Mutating a minibinder against a Rhodospirillales McjB-domain protein

The target is a microcin J25-processing protein McjB C-terminal domain-containing protein from Rhodospirillales: MFERWRRKFRTPGDLALVCAIGWFMWQVPRRLKRSELPDFLDEVRQLPRPSAADPAASVERIIRLRRPWFRLPWLAPYNTCFMRAMTLYRFVDAPGRDLRIHFVIEDGRRQGDRLRSHAWVTIDGVVIEEPDLRAAGVSEIYCHRASPAVIATALATGP

The starting design is an 84-residue minibinder: MEEMLKELDLTNGAKLRVFEVYDEETGEEYIRIEHLVPDPEDEDDFETYIYEFPLEEITYLSIGPSYIEIRTEDGEIEQLFYVR

Computed backbone of the complex, before any changes:
């Protein structure tokens, strides 16, 4: 058991990131009990995260290091598109890229027996981990962009 | 007997309503979620989809400003998120 953990941690920062991911996963339902989603997402993007050489490396690292938490029986049911998207949005380092998280509710006309919500992350419009649901009769309810203050104050200045 | 716990207008024109319902005839209590989707043939009307969760089957329930989570005894988790 202990030796398997050592082989999964390739750098000193990996253990810290695993712990941070686990802590964040515990915080999400607790914070959303008291906070509005847009306010929470603003806070999430202000928190520190490890730097990455490129966004693809950042994504791969998060997916790899988050996986052990979902192997625990009491957390396995939380391996949902929502929690996966939230961990990506919290920890992905994609400087200079258009990073967004999207939330939709499936139209009951297509899923009549269950009401389902979905979430996913895009970088420069490309869906990262989840299937592209845009053609599946979904009703998008919200999209949050990392660095909304930059967008709100985006006055055209020279090059 | 019904008590509305939450009603939200979604950005796509749909609505979510969450009720706690007590059926006086059977004595049963349950959570009812209504998803009102705009009718494409009648802009002023909604198609309503109803989802009911008996309280005796719920192991965890959380209703927040933008988030609803329901866990049931069979291990299923329903997570709903919304914005006003």
């Amino acid at each position: 058991m202990f030796e398997r953990w050592r082989r999964k941690f390739r750098t000193p920062g990996d253990l810290a990131l695993v712990c941070a991911i686990g802590w964040f996963m515990w915080q999400v339902p607790r914070r959303l009990k008291r906070s509005e989603l847009p306010d929470f997402l603003d806070e999430v993007r202000q928190l520190p995260r490890p730097s990455a050489a490129d966004p693809a490396a950042s994504v791969e690292r998060i997916i790899r290091l988050r996986r052990p938490w979902f192997r625990l029986p009491w957390l396995a049911p939380y391996n949902t598109c929502f929690m996966r998207a939230m961990t990506l949005y919290r920890f992905v380092d994609a400087p200079g890229r258009d990073l967004r998280i999207h939330f939709v509710i499936e139209d009951g006309r297509r899923q009549g027996d269950r009401l389902r919500s979905h979430a996913w992350v895009t970088i420069d419009g490309v869906v990262i981990e989840e299937p592209d649901l845009r053609a599946a009769g979904v009703s998008e309810i919200y999209c949050h962009r990392a660095s909304p203050a930059v967008i709100a104050t985006a006055l055209a200045t020279g090059p | 007997m019904e008590e509305m716990l939450k009603e939200l207008d979604l950005t796509n024109g749909a609505k979510l309503r969450v009720f706690e319902v007590y059926d006086e005839e059977t004595g049963e209590e349950y959570i009812r979620i209504e998803h009102l989707v705009p009718d494409p043939e009648d802009e002023d009307d909604f198609e309503t989809y109803i989802y009911e969760f008996p309280l005796e089957e719920i192991t965890y329930l959380s209703i927040g400003p933008s988030y609803i989570e329901i866990r049931t005894e069979d291990g299923e988790i329903e997570q709903l998120f919304y914005v006003r």

The target site includes a helix-and-loop stretch from Leu32 to Pro38, a patch around Tyr78 and Phe82, and strands bearing Phe103, Ile105, Ser117, Ile141 and Tyr142. It also takes in a highly charged loop from Asp107 to Leu115. Every structure and binding outcome described here is computed rather than measured.

Mutations are always in the binder. Each design is made from and compared with the incumbent, the best design so far.

Does the p.Phe53Asn variant show enhanced predicted affinity over the starting design? No, it is comparable. Binder Phe53, on strand 4, has no steady target contact, and the smaller, polar asparagine only grazes target Arg114. Binder Phe81 gains contact with target Leu37, but the starting design remains the incumbent.

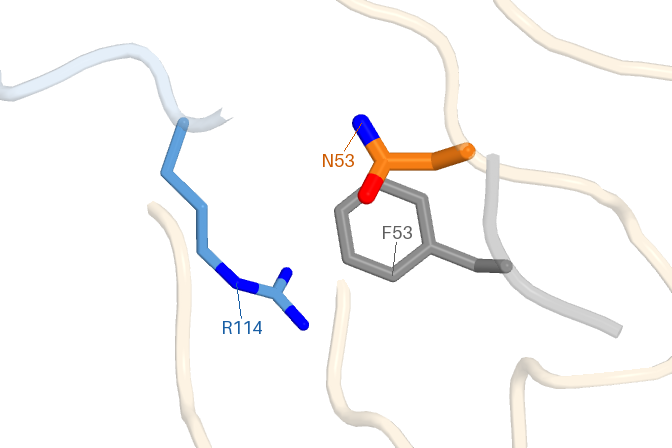
The p.Phe53Asn mutation near target Arg114, with the old side chain gray, the new one orange and the target blue. Only one of the repeated predictions is pictured each time, with dashes for its possible hydrogen bonds; some don't hold up in repeat predictions, and the text doesn't count them.

What do p.Leu16Met and p.Glu47Tyr do to the modelled strength of the complex? Nothing notable, and neither is kept. On strand 2, methionine loses leucine's faint contact with target Ile105. On strand 4, tyrosine trades glutamate's salt bridge to target Arg109 for a glancing touch. That bridge seems dispensable, although the paired mutations could mask each other's effects.

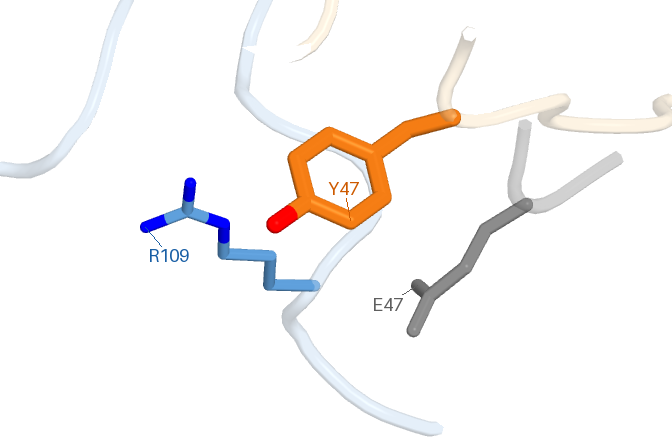
The p.Glu47Tyr mutation beside target Arg109.

Could p.Pro38Asn with p.Leu80Phe boost the binder's hold on the target? No, predicted binding stays level, and both are set aside. Binder Pro38, on strand 3, makes a backbone hydrogen bond to target Arg109 that disappears with asparagine. On strand 7, phenylalanine rests against target Leu115 just as leucine does, suggesting that either hydrophobic side chain can serve there.

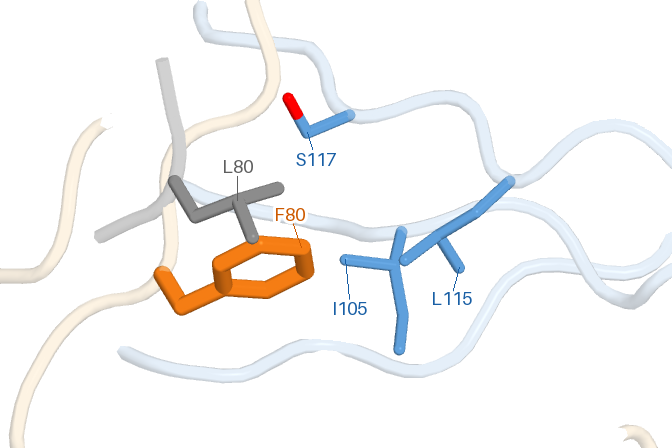
The p.Leu80Phe mutation with target Ile105, Leu115 and Ser117.

Can you tell whether p.Pro65Lys with p.Phe81Pro damages the interface? No, the pair is predicted to benefit binding, and this design becomes the incumbent. Binder Pro65, in a loop, lies against target Lys33, Arg34 and Ser35. Lysine, which brings a positive charge and a backbone NH, forms a salt bridge with target Glu36 and a backbone-to-backbone hydrogen bond with target Lys33. Neighboring binder Ser66 exchanges its hydrogen bond to target Glu36 for bonds to the backbone of target Leu32 and Ser35.

On strand 7, binder Pro81 keeps phenylalanine's contacts with target Phe82 and Phe103 and adds target Leu37. Either mutation, or both, could account for the gain.

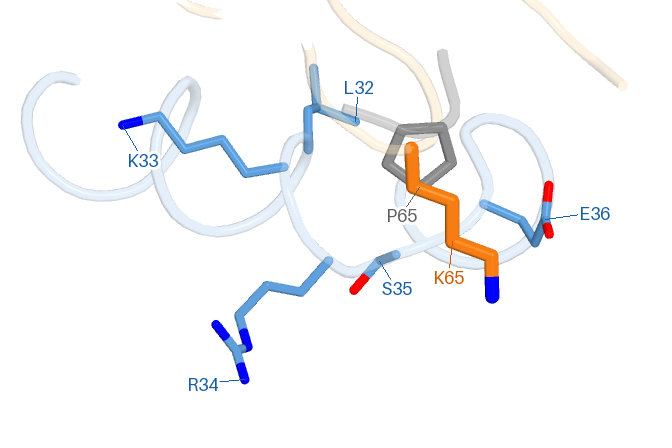
The p.Pro65Lys mutation alongside target Leu32 through Glu36.

True or false: with p.Val83Ala, the binder no longer binds as well as the incumbent? False; it is predicted to bind far better, and the mutation is carried forward. In the binder's terminal loop, alanine meets target Leu37, Pro38 and Tyr142, as valine does. Elsewhere, binder Asn12 and Tyr51 gain hydrogen bonds to the backbone of target Glu140 and Glu106, respectively, and binder His35 reaches target Ile141. The smaller side chain may let the whole binder settle more snugly.

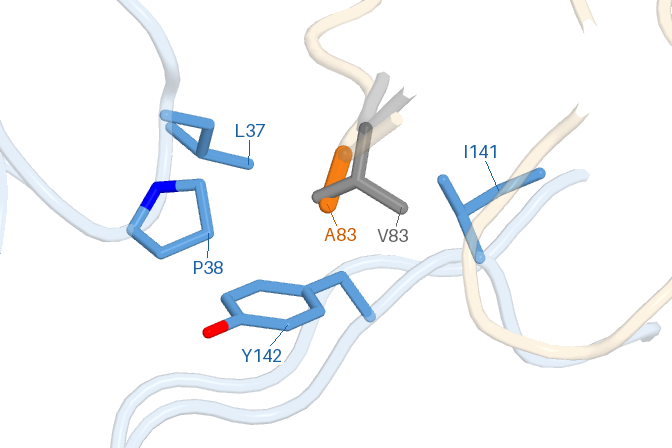
The p.Val83Ala mutation with target Leu37, Pro38, Ile141 and Tyr142.

Could you say whether p.Ser66Ala is likely to hurt the interaction? Yes, it is predicted to hurt greatly, so the incumbent stays. Alanine preserves the loop's backbone bond to target Leu32 and its contact with target Leu37, but lacks a hydroxyl and loses the hydrogen bond to the backbone of target Ser35. That bond plausibly anchors the loop. Contacts around target Glu140 and Ile141 also rearrange.

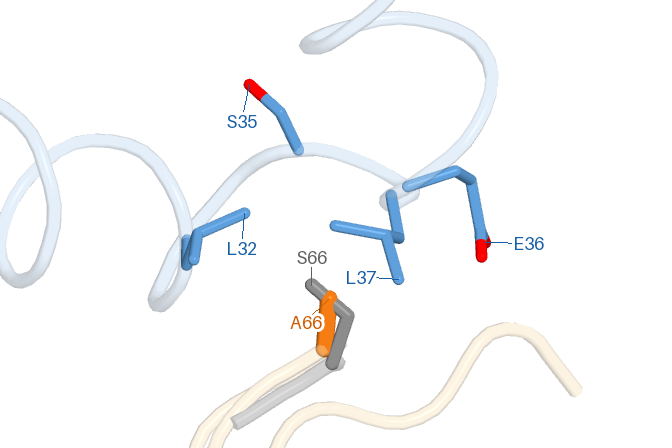
The p.Ser66Ala mutation with target Leu32, Ser35, Glu36 and Leu37.

Does the p.Leu10Tyr variant show enhanced affinity over the incumbent? No, its predicted affinity is sharply diminished, and it is dropped. Binder Leu10, on strand 1, only brushes target Ile141, whereas tyrosine presses against both target Ile105 and Ile141. However, binder His35 loses target Ile141, binder Tyr51 loses target Ile105, and binder Asn12 loses its bond to target Glu140. The bulky ring appears to win its contacts by displacing others.

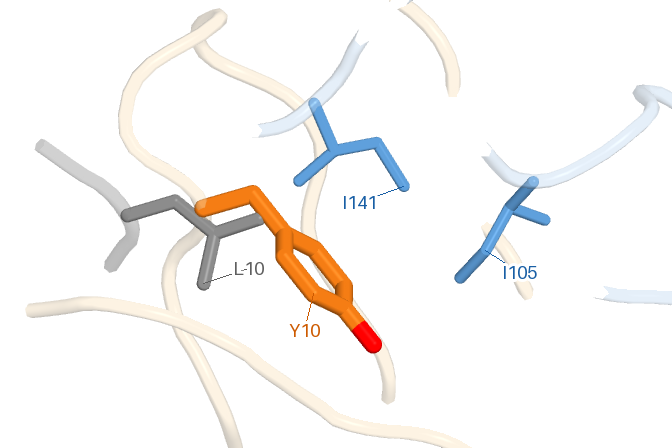
The p.Leu10Tyr mutation beside target Ile105 and Ile141.

What do p.Gly64Tyr and p.Ser66Ala do to the strength of the complex? They weaken it greatly in the prediction, and neither is kept. Binder Gly64 skims target Leu32 and Lys33; tyrosine leans on that lysine, which loses its hydrogen bond with binder Tyr60. Alanine again gives up the bond to target Ser35. Since p.Ser66Ala is costly alone, the tyrosine's own effect is unclear, but it offers no rescue.

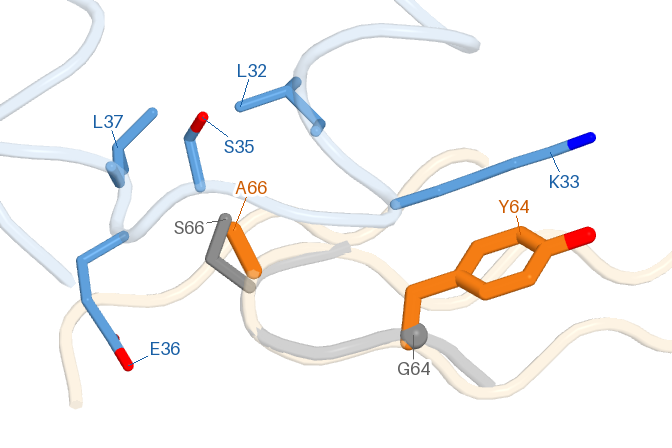
The p.Gly64Tyr and p.Ser66Ala mutations with target Leu32, Lys33, Ser35, Glu36 and Leu37.

Could p.Ser66Ala with p.Glu78Asn boost binding? No, predicted binding falls steeply, and the incumbent stands. The bond to target Ser35 is lost again. On strand 7, binder Glu78 contacts target Leu115 and hydrogen-bonds to the backbone and side chain of target Ser117, while the shorter asparagine scarcely reaches the leucine and loses those bonds. Its cost cannot be separated from the alanine's.

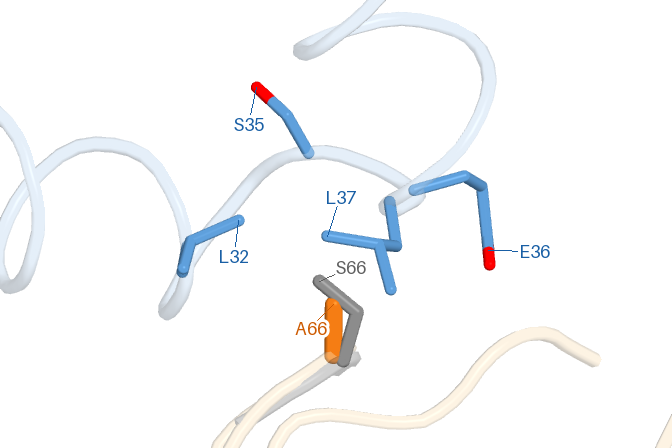
The p.Ser66Ala mutation in this design, with target Leu32, Ser35, Glu36 and Leu37.

Can you tell whether p.Ile50Thr damages the interface? Yes, computed binding suffers badly, so isoleucine stays. Binder Ile50, on strand 4, has only marginal contact with target Gly108, Arg110 and Asp113, and threonine only with target Gln111. These local contacts do not explain so large a drop. Changes elsewhere, including binder Tyr49 losing target Asp107, suggest an indirect effect on how the binder sits.

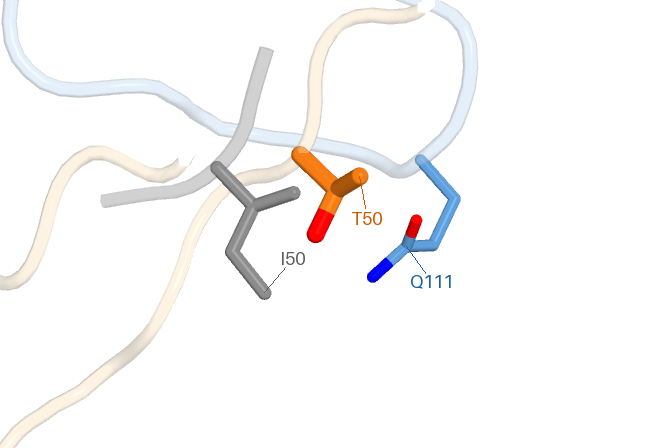
The p.Ile50Thr mutation near target Gln111.

True or false: with p.Ser62Arg, the binder no longer binds as well as the incumbent? True, it is predicted to bind far less well, and the mutation is discarded. Binder Ser62, on strand 5, hardly meets target Lys33. Arginine lies along that lysine, hydrogen-bonds to the backbone of target Leu32 and forms a salt bridge with target Glu36. Yet binder Asn12, His35 and Tyr49 lose contacts, so accommodating the long side chain may shift the binder.

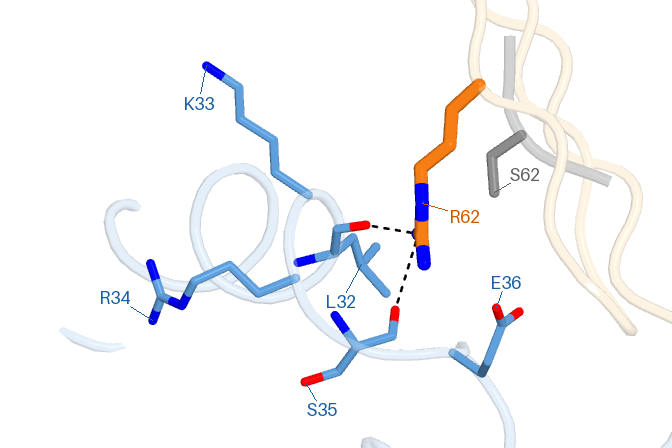
The p.Ser62Arg mutation with target Leu32 through Glu36, the old binder laid onto the new pose.

Could you say whether p.Tyr51Phe is likely to hurt the interaction? No, it is expected to stay about the same, and the incumbent keeps tyrosine. On strand 4, both rings nestle against target Ile105, Gly108, Arg114 and Leu115. Phenylalanine forfeits hydrogen bonds to the backbone of target Glu106 and Gly108 but adds contact with target Asp107 and Asp113. The ring seems to matter more than the hydroxyl.

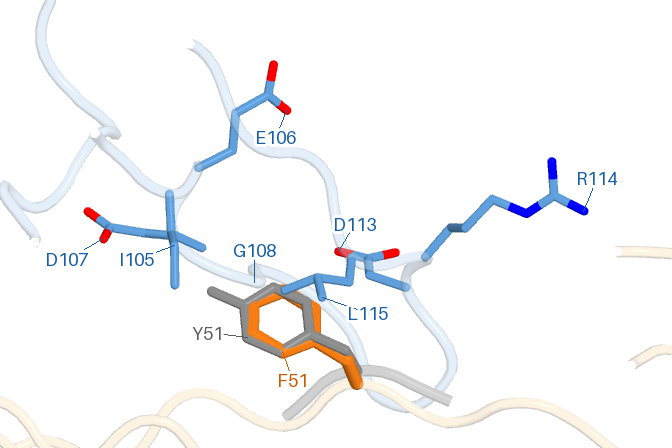
The p.Tyr51Phe mutation with target Ile105 through Gly108 and Asp113 through Leu115.

Does the variant with p.Tyr51Ala and p.Ser66Glu show enhanced affinity over the incumbent? No, predicted affinity is greatly diminished, and both are dropped. The binder cannot be placed reliably, so its new contacts are unknown. Alanine removes the ring that lies against the target's charged loop, while glutamate puts bulk and negative charge where serine sits close to target Glu36. Either could be responsible.

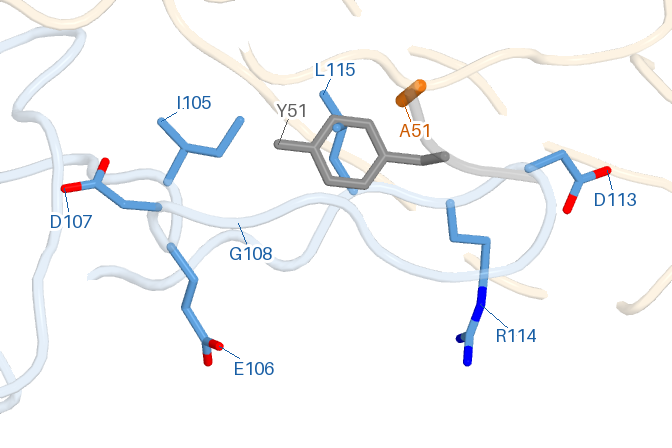
The p.Tyr51Ala mutation with target Ile105 through Gly108 and Asp113 through Leu115.

What does p.Phe53Tyr do to the modelled strength of the complex? It strengthens it, and this design becomes the incumbent. Binder Phe53, without steady contact in the starting design, by now rests against target Arg114 and Leu115. Tyrosine retains that packing and adds a hydrogen bond to the backbone of target Leu115. Its hydroxyl probably supplies the gain while leaving the ring's fit intact.

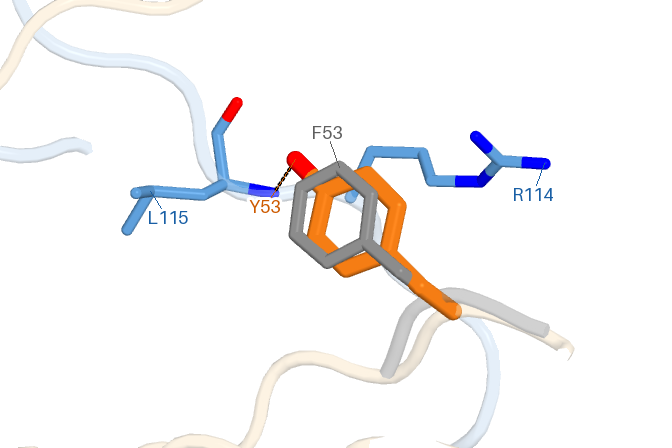
The p.Phe53Tyr mutation beside target Arg114 and Leu115.

Could p.Lys65His boost the binder's hold on the target? No, predicted binding stays level, and lysine is retained. Both residues make the backbone bond to target Lys33 and lie against target Arg34, Ser35 and Glu36. Histidine adds a hydrogen bond to that glutamate without evident benefit, suggesting that the shared contacts do most of the work.

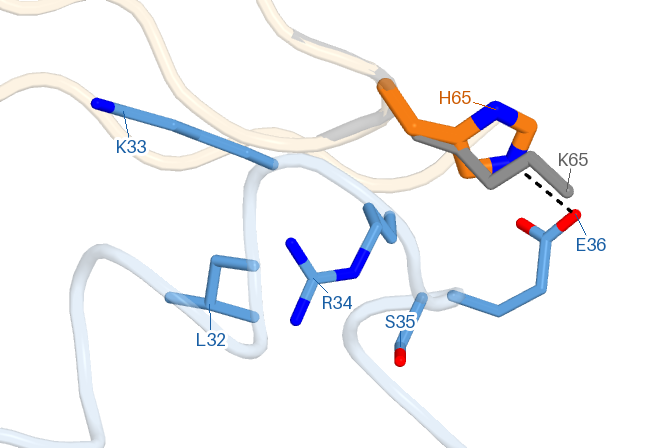
The p.Lys65His mutation alongside target Leu32 through Glu36.

The best design overall carries p.Phe53Tyr, p.Pro65Lys, p.Phe81Pro and p.Val83Ala. It is predicted to bind far better than the starting design, with a confidently modelled interface.

Its sequence is: MEEMLKELDLTNGAKLRVFEVYDEETGEEYIRIEHLVPDPEDEDDFETYIYEYPLEEITYLSIGKSYIEIRTEDGEIEQLPYAR

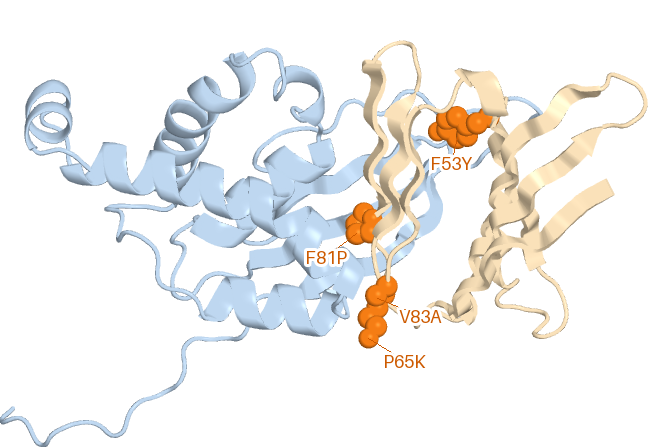
The whole final complex, with the target pale blue, the binder pale orange and side chains that differ from the start as orange spheres.

The predictions favor a binder that hydrogen-bonds to this target's exposed backbone. Against target Leu32 to Leu37, that means serine at binder position 66, with lysine or histidine at 65. Against the target's charged loop, they favor an aromatic ring at binder position 51, tyrosine at 53, and isoleucine over threonine at 50. Compact residues suit the hydrophobic surface: alanine at binder position 83 beside target Pro38 and Tyr142, and proline at 81, though it is never tested alone. Binder Glu78 bonds to target Ser117, while binder Tyr67, Glu69, Arg71, Ile77 and Gln79, none of them varied, cover the patch around target Tyr78 and Phe82.

The predictions argue against removing the hydroxyl at binder position 66, and against bulky additions such as tyrosine at 10 or arginine at 62, whose new local contacts come with losses elsewhere in the interface.